Side-chain swaps in an antibody against receptor-type tyrosine-protein phosphatase beta

The starting design is an antibody Fv, a pair of heavy and light variable domains, set against a fibronectin type-III domain of human receptor-type tyrosine-protein phosphatase beta. All structures and binding outcomes here are computed, and none comes from an assay.

Target: PEPVKDLTLRNRSTEDLHVTWSGANGDVDQYEIQLLFNDMKVFPPFHLVNTATEYRFTSLTPGRQYKILVLTISGDVQQSAFIEGFTV

Starting design: VH: QVQLQQWGAGLLKPSETLSLTCAVYGGSVRTYYWSWIRQPPGKGLEWIGEIYNRRDINYNPSLKSRVTMSVDTSKNQFSLKVSSVTAADTAVYFCARFNYEEGQMDVWGKGTTVTVSS VL: QSVLTQPPSASGTPGQRVSISCSGSSSNIGIAPVWWYQQLPGTAPKLLIFGNKERPSGVPDRFSGSKSGTSASLAISGLRSEDEADYYCAAWEISSLSIVFGTGTKVTVL

Structure prediction before any mutation:
């Protein structure tokens, strides 16, 4: 599979990060989204339908830098895109 | 509405394997994280683990060496095994649906009392 | 094996405000959202608060949650006899990819 396109941080606040993307080319079974702090997952990965183009993280800690990872999943293979986001 | 029905043997001898099953009604076992939680008599809640189909499995590190969880998609069920039980494993065991986006553990089974004899 | 520390008990008279603390660390409460559960005797826990301060539909607004640093608090204002129950906080522990519960607080209405 290919990574999602145009992964973009649309909005941020003291406790929220909102990201959007364009769907990956090719066959996509689902997306998986992860939020990382210091390379550790802040919650279990969330699983999203293959038509998903956005996600909003809430209840985050202010003043922190996170890595947002979106995985494209097709069968047993996957590909990722990421972006960094910073809560105010 | 999702509902959970749980069962399993309630009386065990030390060293046996605890085996519990939770059936999912009104939804698919494949589409959520499913959890087991236990509570010894008079004590607090202890999370045992969670499973998302065969993709993601997380276990309480204190129990990891003895715990196995699984999903049976054909029966729409998920299960817990705890090996080498002792009296410390005596507890009420709950299955639950865990959903990080909608208020976490938002559907609970009624509980199964498990007693390990001395 | 992480644990969140709560006082073992709290009490008040009807109409009073009771607060329950939940003390954790930078690897759980300090970075991950906090949940609060109410457990009436003989029943499964019921979710009161998710996302640090959000109430599910059907939970009265006299229950409120807050978080500061590595600690969280549940407040019950306008205490009622039906609030007599055990209360547990919970959070994700990033170092072990697991959920940890608090030690539990028994609330008594005097």
């Amino acid at each position: 599979p290919e990574p999602v396109k145009d992964l973009t941080l649309r909005n941020r606040s003291t406790e929220d990060l909102h990201v959007t993307w364009s769907g990956a080319n090719g066959d996509v079974d689902q997306y998986e989204i992860q939020l990382l702090f210091n390379d550790m997952k802040v919650f279990p990965p969330f699983h999203l339908v293959n038509t998903a183009t956005e996600y909003r993280f809430t209840s985050l800690t202010p003043g922190r830098q996170y890595k947002i990872l979106v995985l494209t999943i097709s069968g047993d293979v996957q590909q990722s895109a990421f972006i960094e986001g910073f809560t105010v | 509405q999702v509902q959970l029905q749980q069962w399993g043997a309630g009386l065990l001898k030390p060293s046996e394997t605890l085996s519990l099953t939770c059936a999912v009604y009104g939804g698919s076992v494949r589409t959520y994280y499913w959890s087991w939680i236990r509570q010894p008599p008079g004590k607090g809640l202890e999370w045992i683990g969670e499973i998302y189909n065969r993709r993601d499995i997380n276990y309480n590190p204190s129990l990891k060496s003895r715990v196995t969880m699984s999903v049976d998609t054909s029966k729409n069920q998920f299960s817990l095994k705890v090996s080498s039980v002792t009296a410390a494993d005596t507890a009420v065991y709950f299955c639950a649906r865990f959903n990080y986006e909608e208020g976490q553990m938002d559907v609970w089974g009624k509980g199964t009392t498990v007693t390990v004899s001395s | 094996q992480s644990v969140l520390t709560q006082p073992p008990s709290a009490s008040g008279t009807p109409g009073q405000r009771v607060s329950i603390s939940c003390s954790g660390s930078s690897s759980n409460i300090g970075i991950a959202p906090v949940w609060w559960y109410q457990q009436l005797p003989g029943t499964a826990p019921k979710l009161l608060i998710f996302g640090n301060k959000e109430r599910p539909s059907g939970v009265p607004d006299r229950f409120s949650g807050s978080k500061s640093g590595t600690s969280a608090s549940l407040a019950i204002s306008g205490l009622r006899s039906e609030d007599e129950a055990d209360y547990y906080c919970a959070a994700w522990e990033i170092s072990s990819l697991s959920i940890v519960f608090g030690t539990g607080t028994k609330v008594t209405v005097l």

Antibody residues carry H: for heavy or L: for light and are numbered sequentially along each chain. Residues without a prefix belong to the target.

The heavy chain gathers around target His47, on a strand. H:Tyr33 and H:Asp56 hydrogen-bond to it, H:Tyr52 and H:Arg55 rest against it, and H:Tyr100 covers nearby Pro44 and Phe46. The light chain meets a largely hydrophobic loop, from Phe37 to Pro44, through L:Ile31, L:Pro33, L:Trp92 and L:Ile94, while L:Lys53 forms a salt bridge with Glu15.

Each step applies one or more swaps to the best design so far, called the incumbent, and is judged against it.

1. H:Asp56→Tyr replaces an aspartate that hydrogen-bonds to His47 but lies near the like charge of Glu32. Status of the swap: predicted affinity falls far below the incumbent's. No reliable binding arrangement emerges, possibly because the ring is too bulky here. The starting design stays.

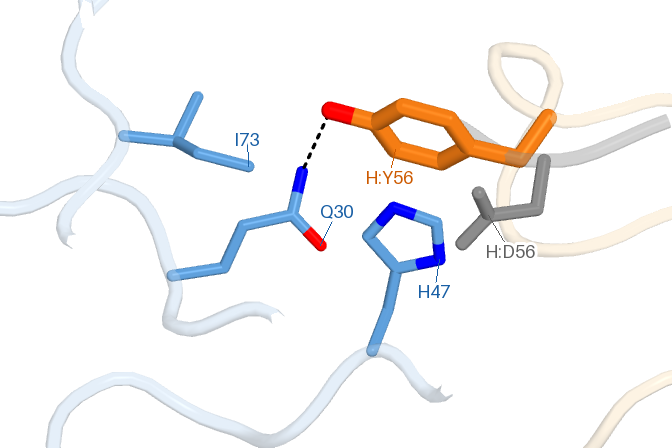
H:Asp56→Tyr near Gln30, His47 and Ile73, with the old binder overlaid on the new pose, the old side chain gray, the new one orange and target residues blue. Throughout, dashed lines are the polar contacts of just the one model drawn; the discussion ignores those that don't recur across predictions.

2. H:Asp56→Lys + H:Glu101→Arg reverses the charges of that aspartate and of a glutamate that grazes Phe46, Leu48 and Tyr55. The variant shows much poorer predicted binding and is dropped. The lysine pairs with Glu32 and the arginine's backbone bonds to Tyr55, but the antibody shifts. H:Arg55 loses its own bridge to Glu32, and H:Tyr33 leaves Pro44 and Pro45, so the new contacts seem to displace better ones.

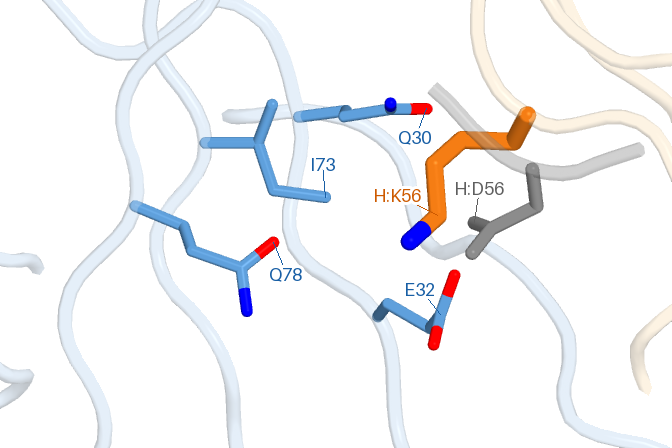
H:Asp56→Lys near Gln30, Glu32, Ile73 and Gln78, with the old binder overlaid on the new pose.

3. L:Gly30→Glu adds an acidic side chain where the backbone hydrogen-bonds to Thr61. In this variant, the modelled bond with the target is slightly stronger, and it becomes the incumbent. The Thr61 contact survives and the glutamate forms a salt bridge with Arg64, while L:Ile94 and L:Leu97 reach Lys41. The added charge pair probably helps because it leaves the backbone contact intact.

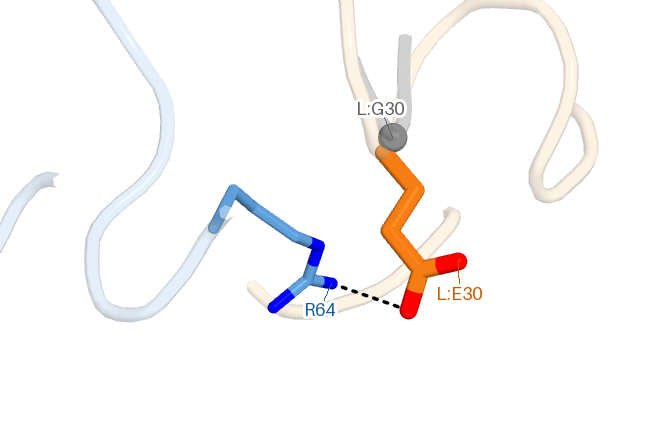
L:Gly30→Glu beside target Arg64.

4. H:Asp56→Tyr + H:Tyr100→His + L:Ile94→Met changes the aspartate bonded to His47, the tyrosine against Phe46 and the isoleucine along Met40, Lys41 and Val42. Status of the trio: computed affinity is greatly diminished, so it is discarded. The antibody cannot be placed with confidence. H:Asp56→Tyr did the same alone, which leaves the other swaps unjudged.

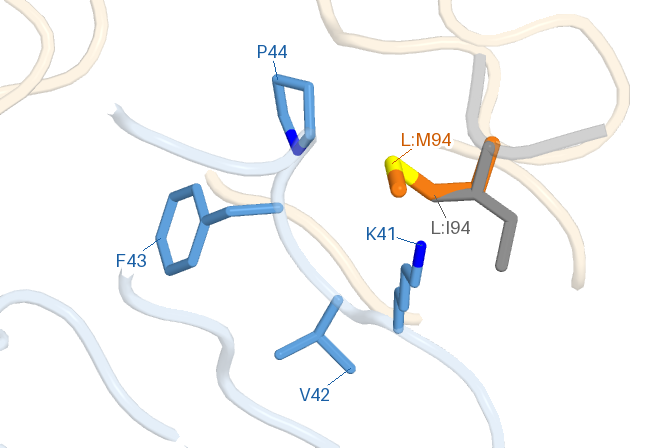
L:Ile94→Met near Lys41, Val42, Phe43 and Pro44, with the old binder overlaid on the new pose.

5. H:Phe98→Leu + H:Tyr100→His + L:Ala32→Pro alters a phenylalanine with no lasting target contact, the tyrosine on Phe46 and an alanine that brushes Val42. The variant shows slightly better predicted binding, and all three swaps carry forward. The leucine stays off the target, the histidine keeps Phe46 and the proline settles against Val42. L:Leu97 gains Phe43 and Pro44 as L:Trp92 releases Lys41 and Val42. Proline may stiffen its loop usefully, but no single swap can be credited.

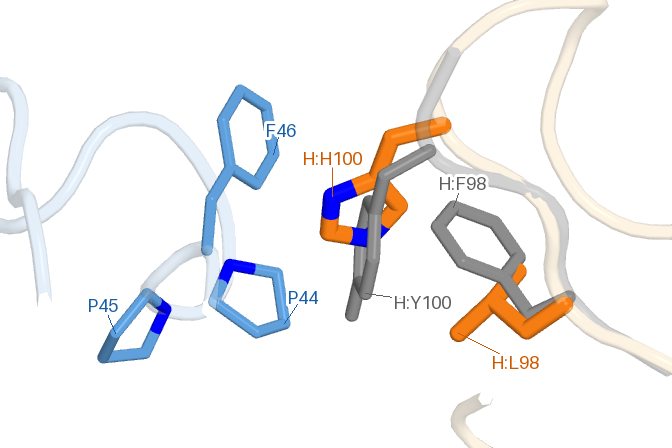
H:Tyr100→His and H:Phe98→Leu, with target Pro44, Pro45 and Phe46.

6. H:Asp56→Lys + H:His100→Tyr + L:Ser95→Arg replaces the aspartate at His47, the histidine on Phe46 and a serine skimming Met40. Here the predicted bond with the target is far weaker than in the incumbent, which stays. The lysine reaches Glu32 and Gln78, the tyrosine lies along Phe46 to Val49, and the arginine finds no stable partner. As in step 2, the antibody moves and H:Tyr33 loses its original contacts, making the shared lysine the likely cause.

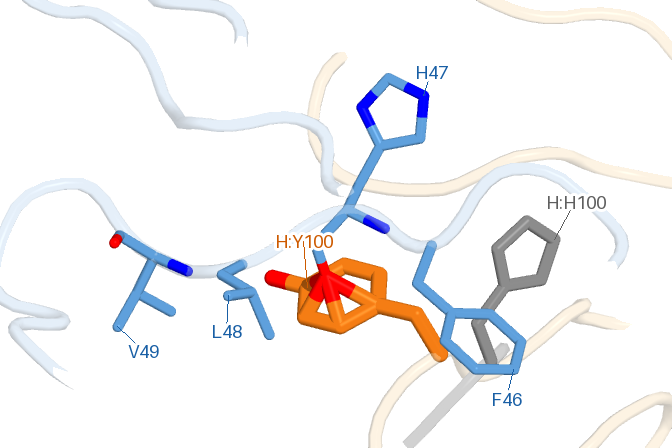
H:His100→Tyr near Phe46, His47, Leu48 and Val49, with the old binder overlaid on the new pose.

7. H:Tyr52→His + L:Gly51→Ala + L:Trp92→Met changes a ring against His47, a glycine whose backbone bonds to Ser59, and the tryptophan over Phe43 and Pro44. Status of this combination: predicted affinity is sharply reduced, and it is set aside. Without a dependable pose, contacts cannot show which swap is responsible.

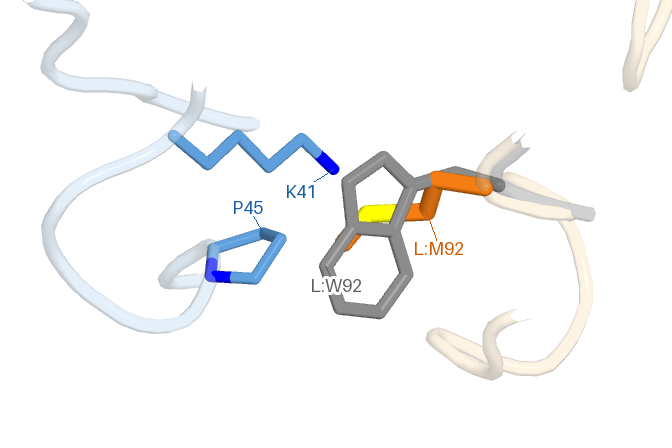
L:Trp92→Met near Lys41 and Pro45, with the old binder overlaid on the new pose.

8. H:Asn58→Tyr + L:Pro32→Tyr enlarges an asparagine at the edge of Pro44 and the proline against Val42. The variant shows far poorer computed binding and is not kept. H:Tyr58 covers Pro44 and Pro45, while L:Tyr32 meets Val42 and Phe43. However, L:Glu30 loses both Thr61 and Arg64, which suggests that the added bulk pries a neighboring contact apart.

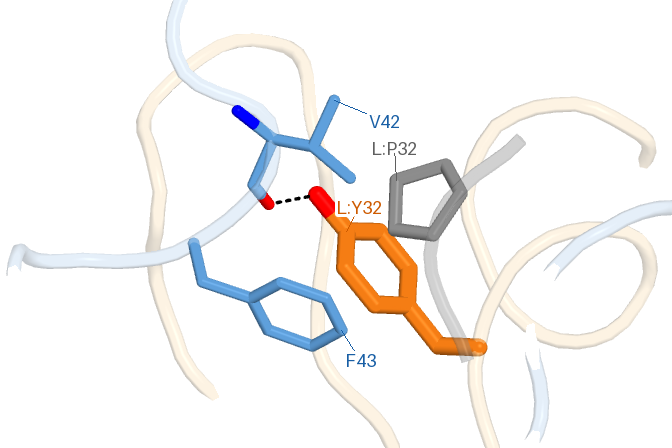
L:Pro32→Tyr beside target Val42 and Phe43.

9. L:Pro33→Asn replaces a proline nestled against Phe43 and Ser59. In this variant, the bond with the target is predicted to be much weaker, so the proline stays. The asparagine still touches Phe43 and hydrogen-bonds to the Ser59 backbone, yet across the interface H:Tyr33 slips from Pro44 and His47 onto Pro45. The rigid proline may help seat both chains.

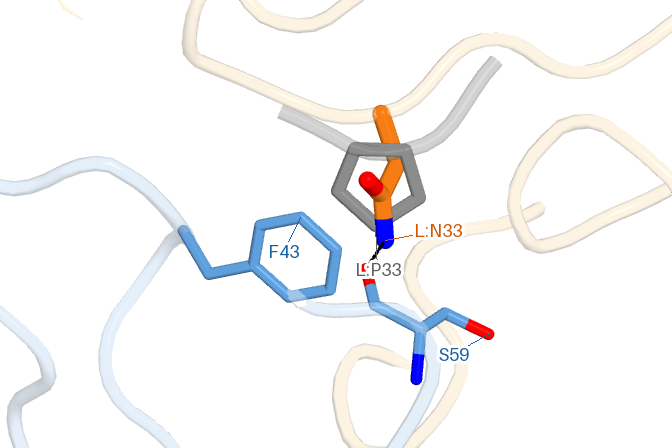
L:Pro33→Asn with target Phe43 and Ser59.

10. H:Glu101→Tyr exchanges a glutamate that now has no persistent target contact. Status of the swap: predicted affinity is about level with the incumbent's, and it is not adopted. The ring leans on Tyr55, and hydrogen bonds appear from H:Glu102 to Thr58 and from L:Asn52 to the Ser59 backbone. These extra contacts do not explain the flat result.

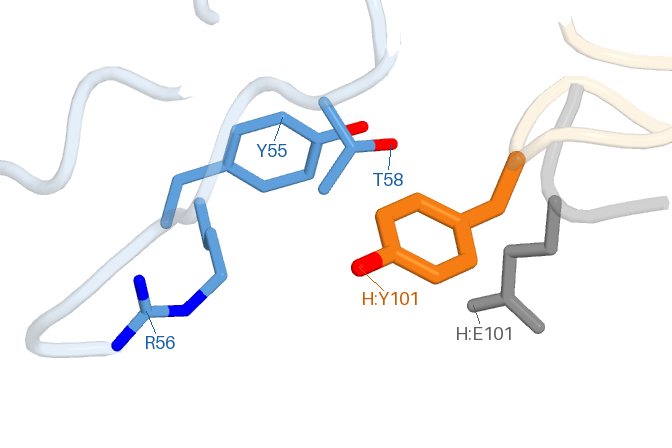
H:Glu101→Tyr near target Tyr55, Arg56 and Thr58.

11. H:Tyr33→Phe + H:Tyr52→His alters the tyrosines against His47; the first also touches Pro44 and hydrogen-bonds to His47 and the Pro45 backbone. The variant shows much poorer modelled binding and is rejected. Phenylalanine, lacking the hydroxyl, keeps only Pro44. The histidine bonds to His47, but H:Arg55 loses His47 and Ile73, and H:His100 leaves Phe46. Either swap could be loosening this cluster.

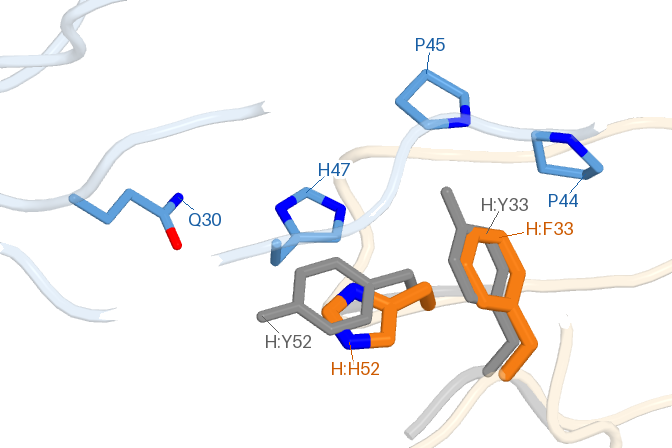
H:Tyr33→Phe and H:Tyr52→His among target Gln30, Pro44, Pro45 and His47.

12. L:Trp92→Phe + L:Leu97→Ala shrinks residues that both touch Phe43 and Pro44, the leucine also reaching Lys41. The computed bond with the target is about as strong as in the incumbent, which remains. The phenylalanine spans Val42 to Pro44, the alanine falls out of contact, and H:Tyr33 loses its hydrogen bonds to Pro45 and His47. A smaller ring apparently covers this loop adequately.

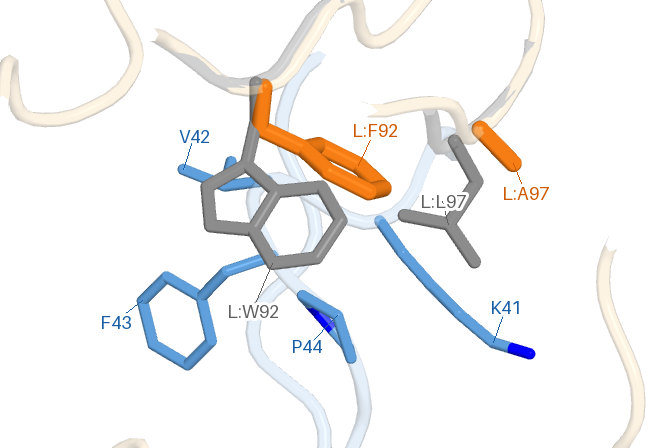
L:Trp92→Phe and L:Leu97→Ala with target Lys41, Val42, Phe43 and Pro44.

13. L:Pro32→Met puts a long, flexible side chain in place of the proline on Val42. Status of the swap: expected affinity drops steeply, and the proline is retained. No trustworthy pose results. Together with step 8, this suggests that the position has room only for something compact.

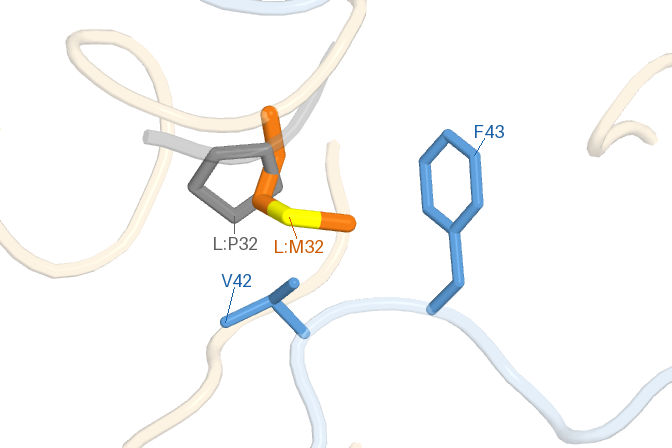
L:Pro32→Met near target Val42 and Phe43.

14. H:Glu50→Ile + H:Arg55→Ser + L:Gly51→Ser changes a glutamate grazing Pro44, an arginine bridging to Glu32 and the glycine bonded to Ser59. The arginine also touches His47 and Ile73 and hydrogen-bonds to Gln78. The variant shows essentially unchanged predicted binding, and the incumbent holds. The isoleucine rests on Pro44, H:Ser55 is out of contact and L:Ser51 only brushes Ser59. H:Tyr33 and H:Asp56 lose their hydrogen bonds to His47. Either these polar contacts are worth little or the new packing offsets their loss.

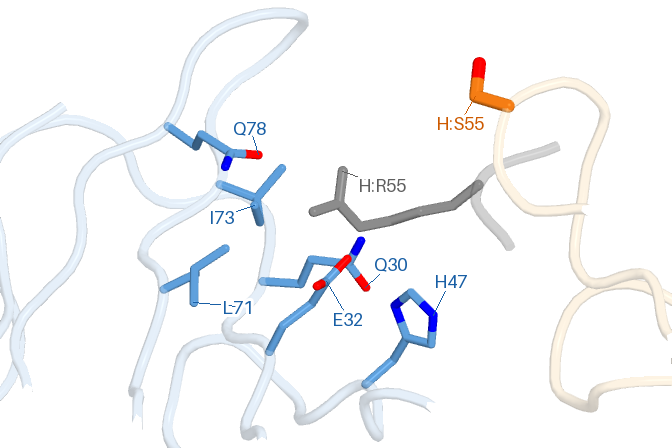
H:Arg55→Ser with target Gln30, Glu32, His47, Leu71, Ile73 and Gln78.

15. H:Glu101→Tyr + L:Ile94→Met replaces the unengaged glutamate and the isoleucine on Met40 and Val42. In this variant, the predicted bond with the target is stronger, and it becomes the incumbent. The tyrosine meets Tyr55 and the methionine lies along Met40, Lys41 and Val42. L:Trp92 regains Lys41 and Val42, although L:Pro32 and L:Leu97 give up some packing. Since the tyrosine alone was neutral, the gain probably comes from the pliable methionine fitting the loop, or from the pair together.

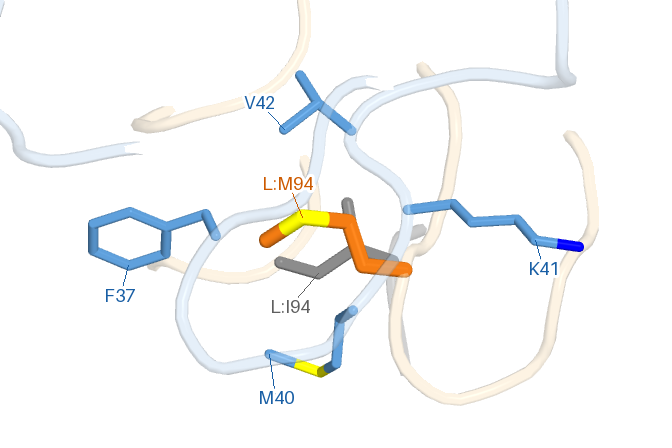
L:Ile94→Met beside target Phe37, Met40, Lys41 and Val42.

16. H:Arg55→Ser + L:Ser95→Trp removes the arginine that engages Glu32, His47, Ile73 and Gln78, and enlarges the serine at the fringe of Met40. Status of the pair: modelled affinity is roughly retained, with no change of incumbent. The new serine makes no lasting contact, the tryptophan covers Met40, and H:Tyr101 gains Phe43 and the Arg56 backbone. Again the arginine looks replaceable, though added packing may compensate.

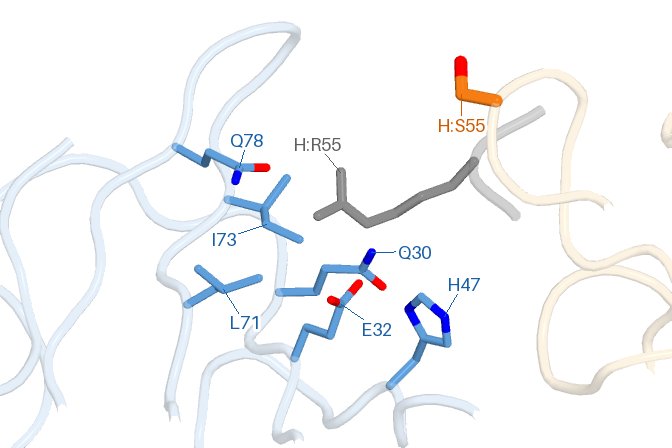
H:Arg55→Ser near target Gln30, Glu32, His47, Leu71, Ile73 and Gln78.

17. L:Trp92→Met replaces the ring that spans Val42 to Pro44 and hydrogen-bonds to the Lys41 backbone. The variant shows about the same predicted binding, so the tryptophan stays. Methionine keeps Phe43 and Pro44, and H:Tyr101 picks up Phe43, Arg56 and Phe57. Hydrophobic cover seems to be the main need here, which points to the other swaps, or the combination, for the loss in step 7.

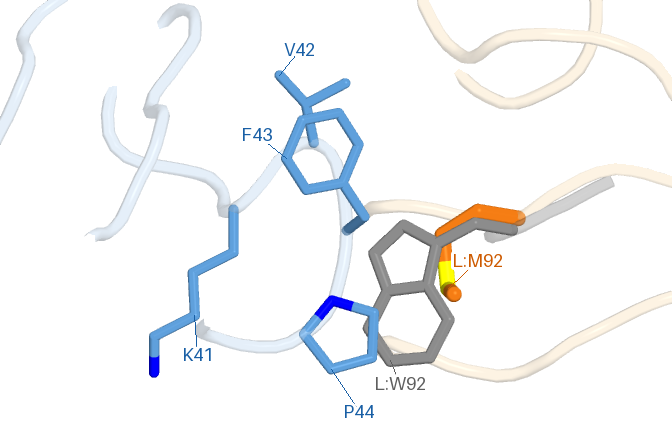
L:Trp92→Met with target Lys41, Val42, Phe43 and Pro44.

18. H:Tyr52→Ser + L:Pro32→Leu + L:Gly51→Ser changes a tyrosine that touches His47 and now bonds to Gln30, a proline just grazing Val42, and the glycine bonded to Ser59. The computed bond with the target is far weaker than in the incumbent, and the variant is dropped. H:Ser52 loses contact, the leucine meets Val42 and L:Ser51 bonds to Ser59. The antibody shifts, breaking H:Tyr33's hold on Pro44 and its hydrogen bonds. The missing ring and the bulkier leucine are both plausible causes.

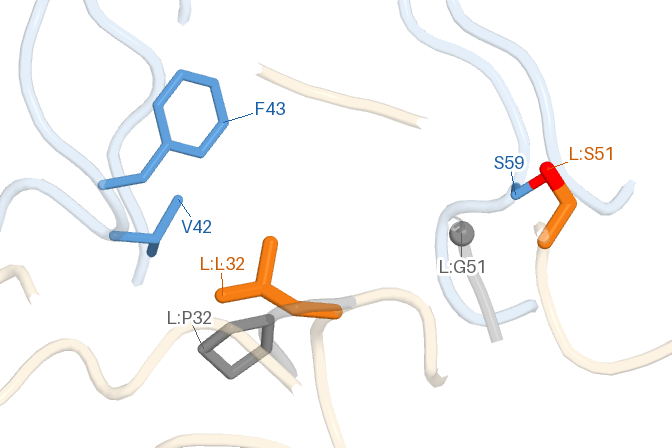
L:Pro32→Leu and L:Gly51→Ser with target Val42, Phe43 and Ser59.

The best design overall is the incumbent from step 15, which carries H:Phe98→Leu + H:Tyr100→His + H:Glu101→Tyr + L:Gly30→Glu + L:Ala32→Pro + L:Ile94→Met. It is predicted to bind far better than the start, and its interface is modelled with confidence.

Final design: VH: QVQLQQWGAGLLKPSETLSLTCAVYGGSVRTYYWSWIRQPPGKGLEWIGEIYNRRDINYNPSLKSRVTMSVDTSKNQFSLKVSSVTAADTAVYFCARLNHYEGQMDVWGKGTTVTVSS VL: QSVLTQPPSASGTPGQRVSISCSGSSSNIEIPPVWWYQQLPGTAPKLLIFGNKERPSGVPDRFSGSKSGTSASLAISGLRSEDEADYYCAAWEMSSLSIVFGTGTKVTVL

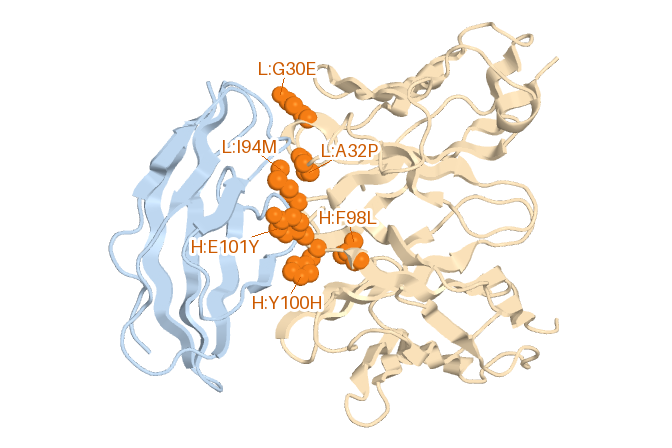
The whole final complex, with the target pale blue, the binder pale orange and side chains that differ from the start as orange spheres.

Along the target's Phe37 to Pro44 loop, the predictions favor hydrophobic cover without crowding. That means L:Ile31 and L:Met94, a compact residue such as L:Pro32, and the rigid L:Pro33. L:Trp92 can give way to methionine or, in the pairing tried, phenylalanine. At the edge of this patch, the acidic L:Glu30 opposite Arg64 brings a slight predicted gain.

Around His47, they favor keeping the aromatic H:Tyr33 and H:Tyr52, although neither is swapped alone, and the short H:Asp56 despite its nearness to Glu32. Rings at H:His100 and H:Tyr101 meet Phe46 and Tyr55, with no gain shown for either by itself. H:Arg55 appears less essential than its contacts suggest.

The swaps to avoid, by these predictions, are tyrosine or lysine for H:Asp56, large side chains for L:Pro32 and asparagine for L:Pro33. New salt bridges and hydrogen bonds do not rescue predicted binding when the antibody shifts and H:Tyr33 leaves Pro44. The favored swaps add contact while leaving both chains seated where they are.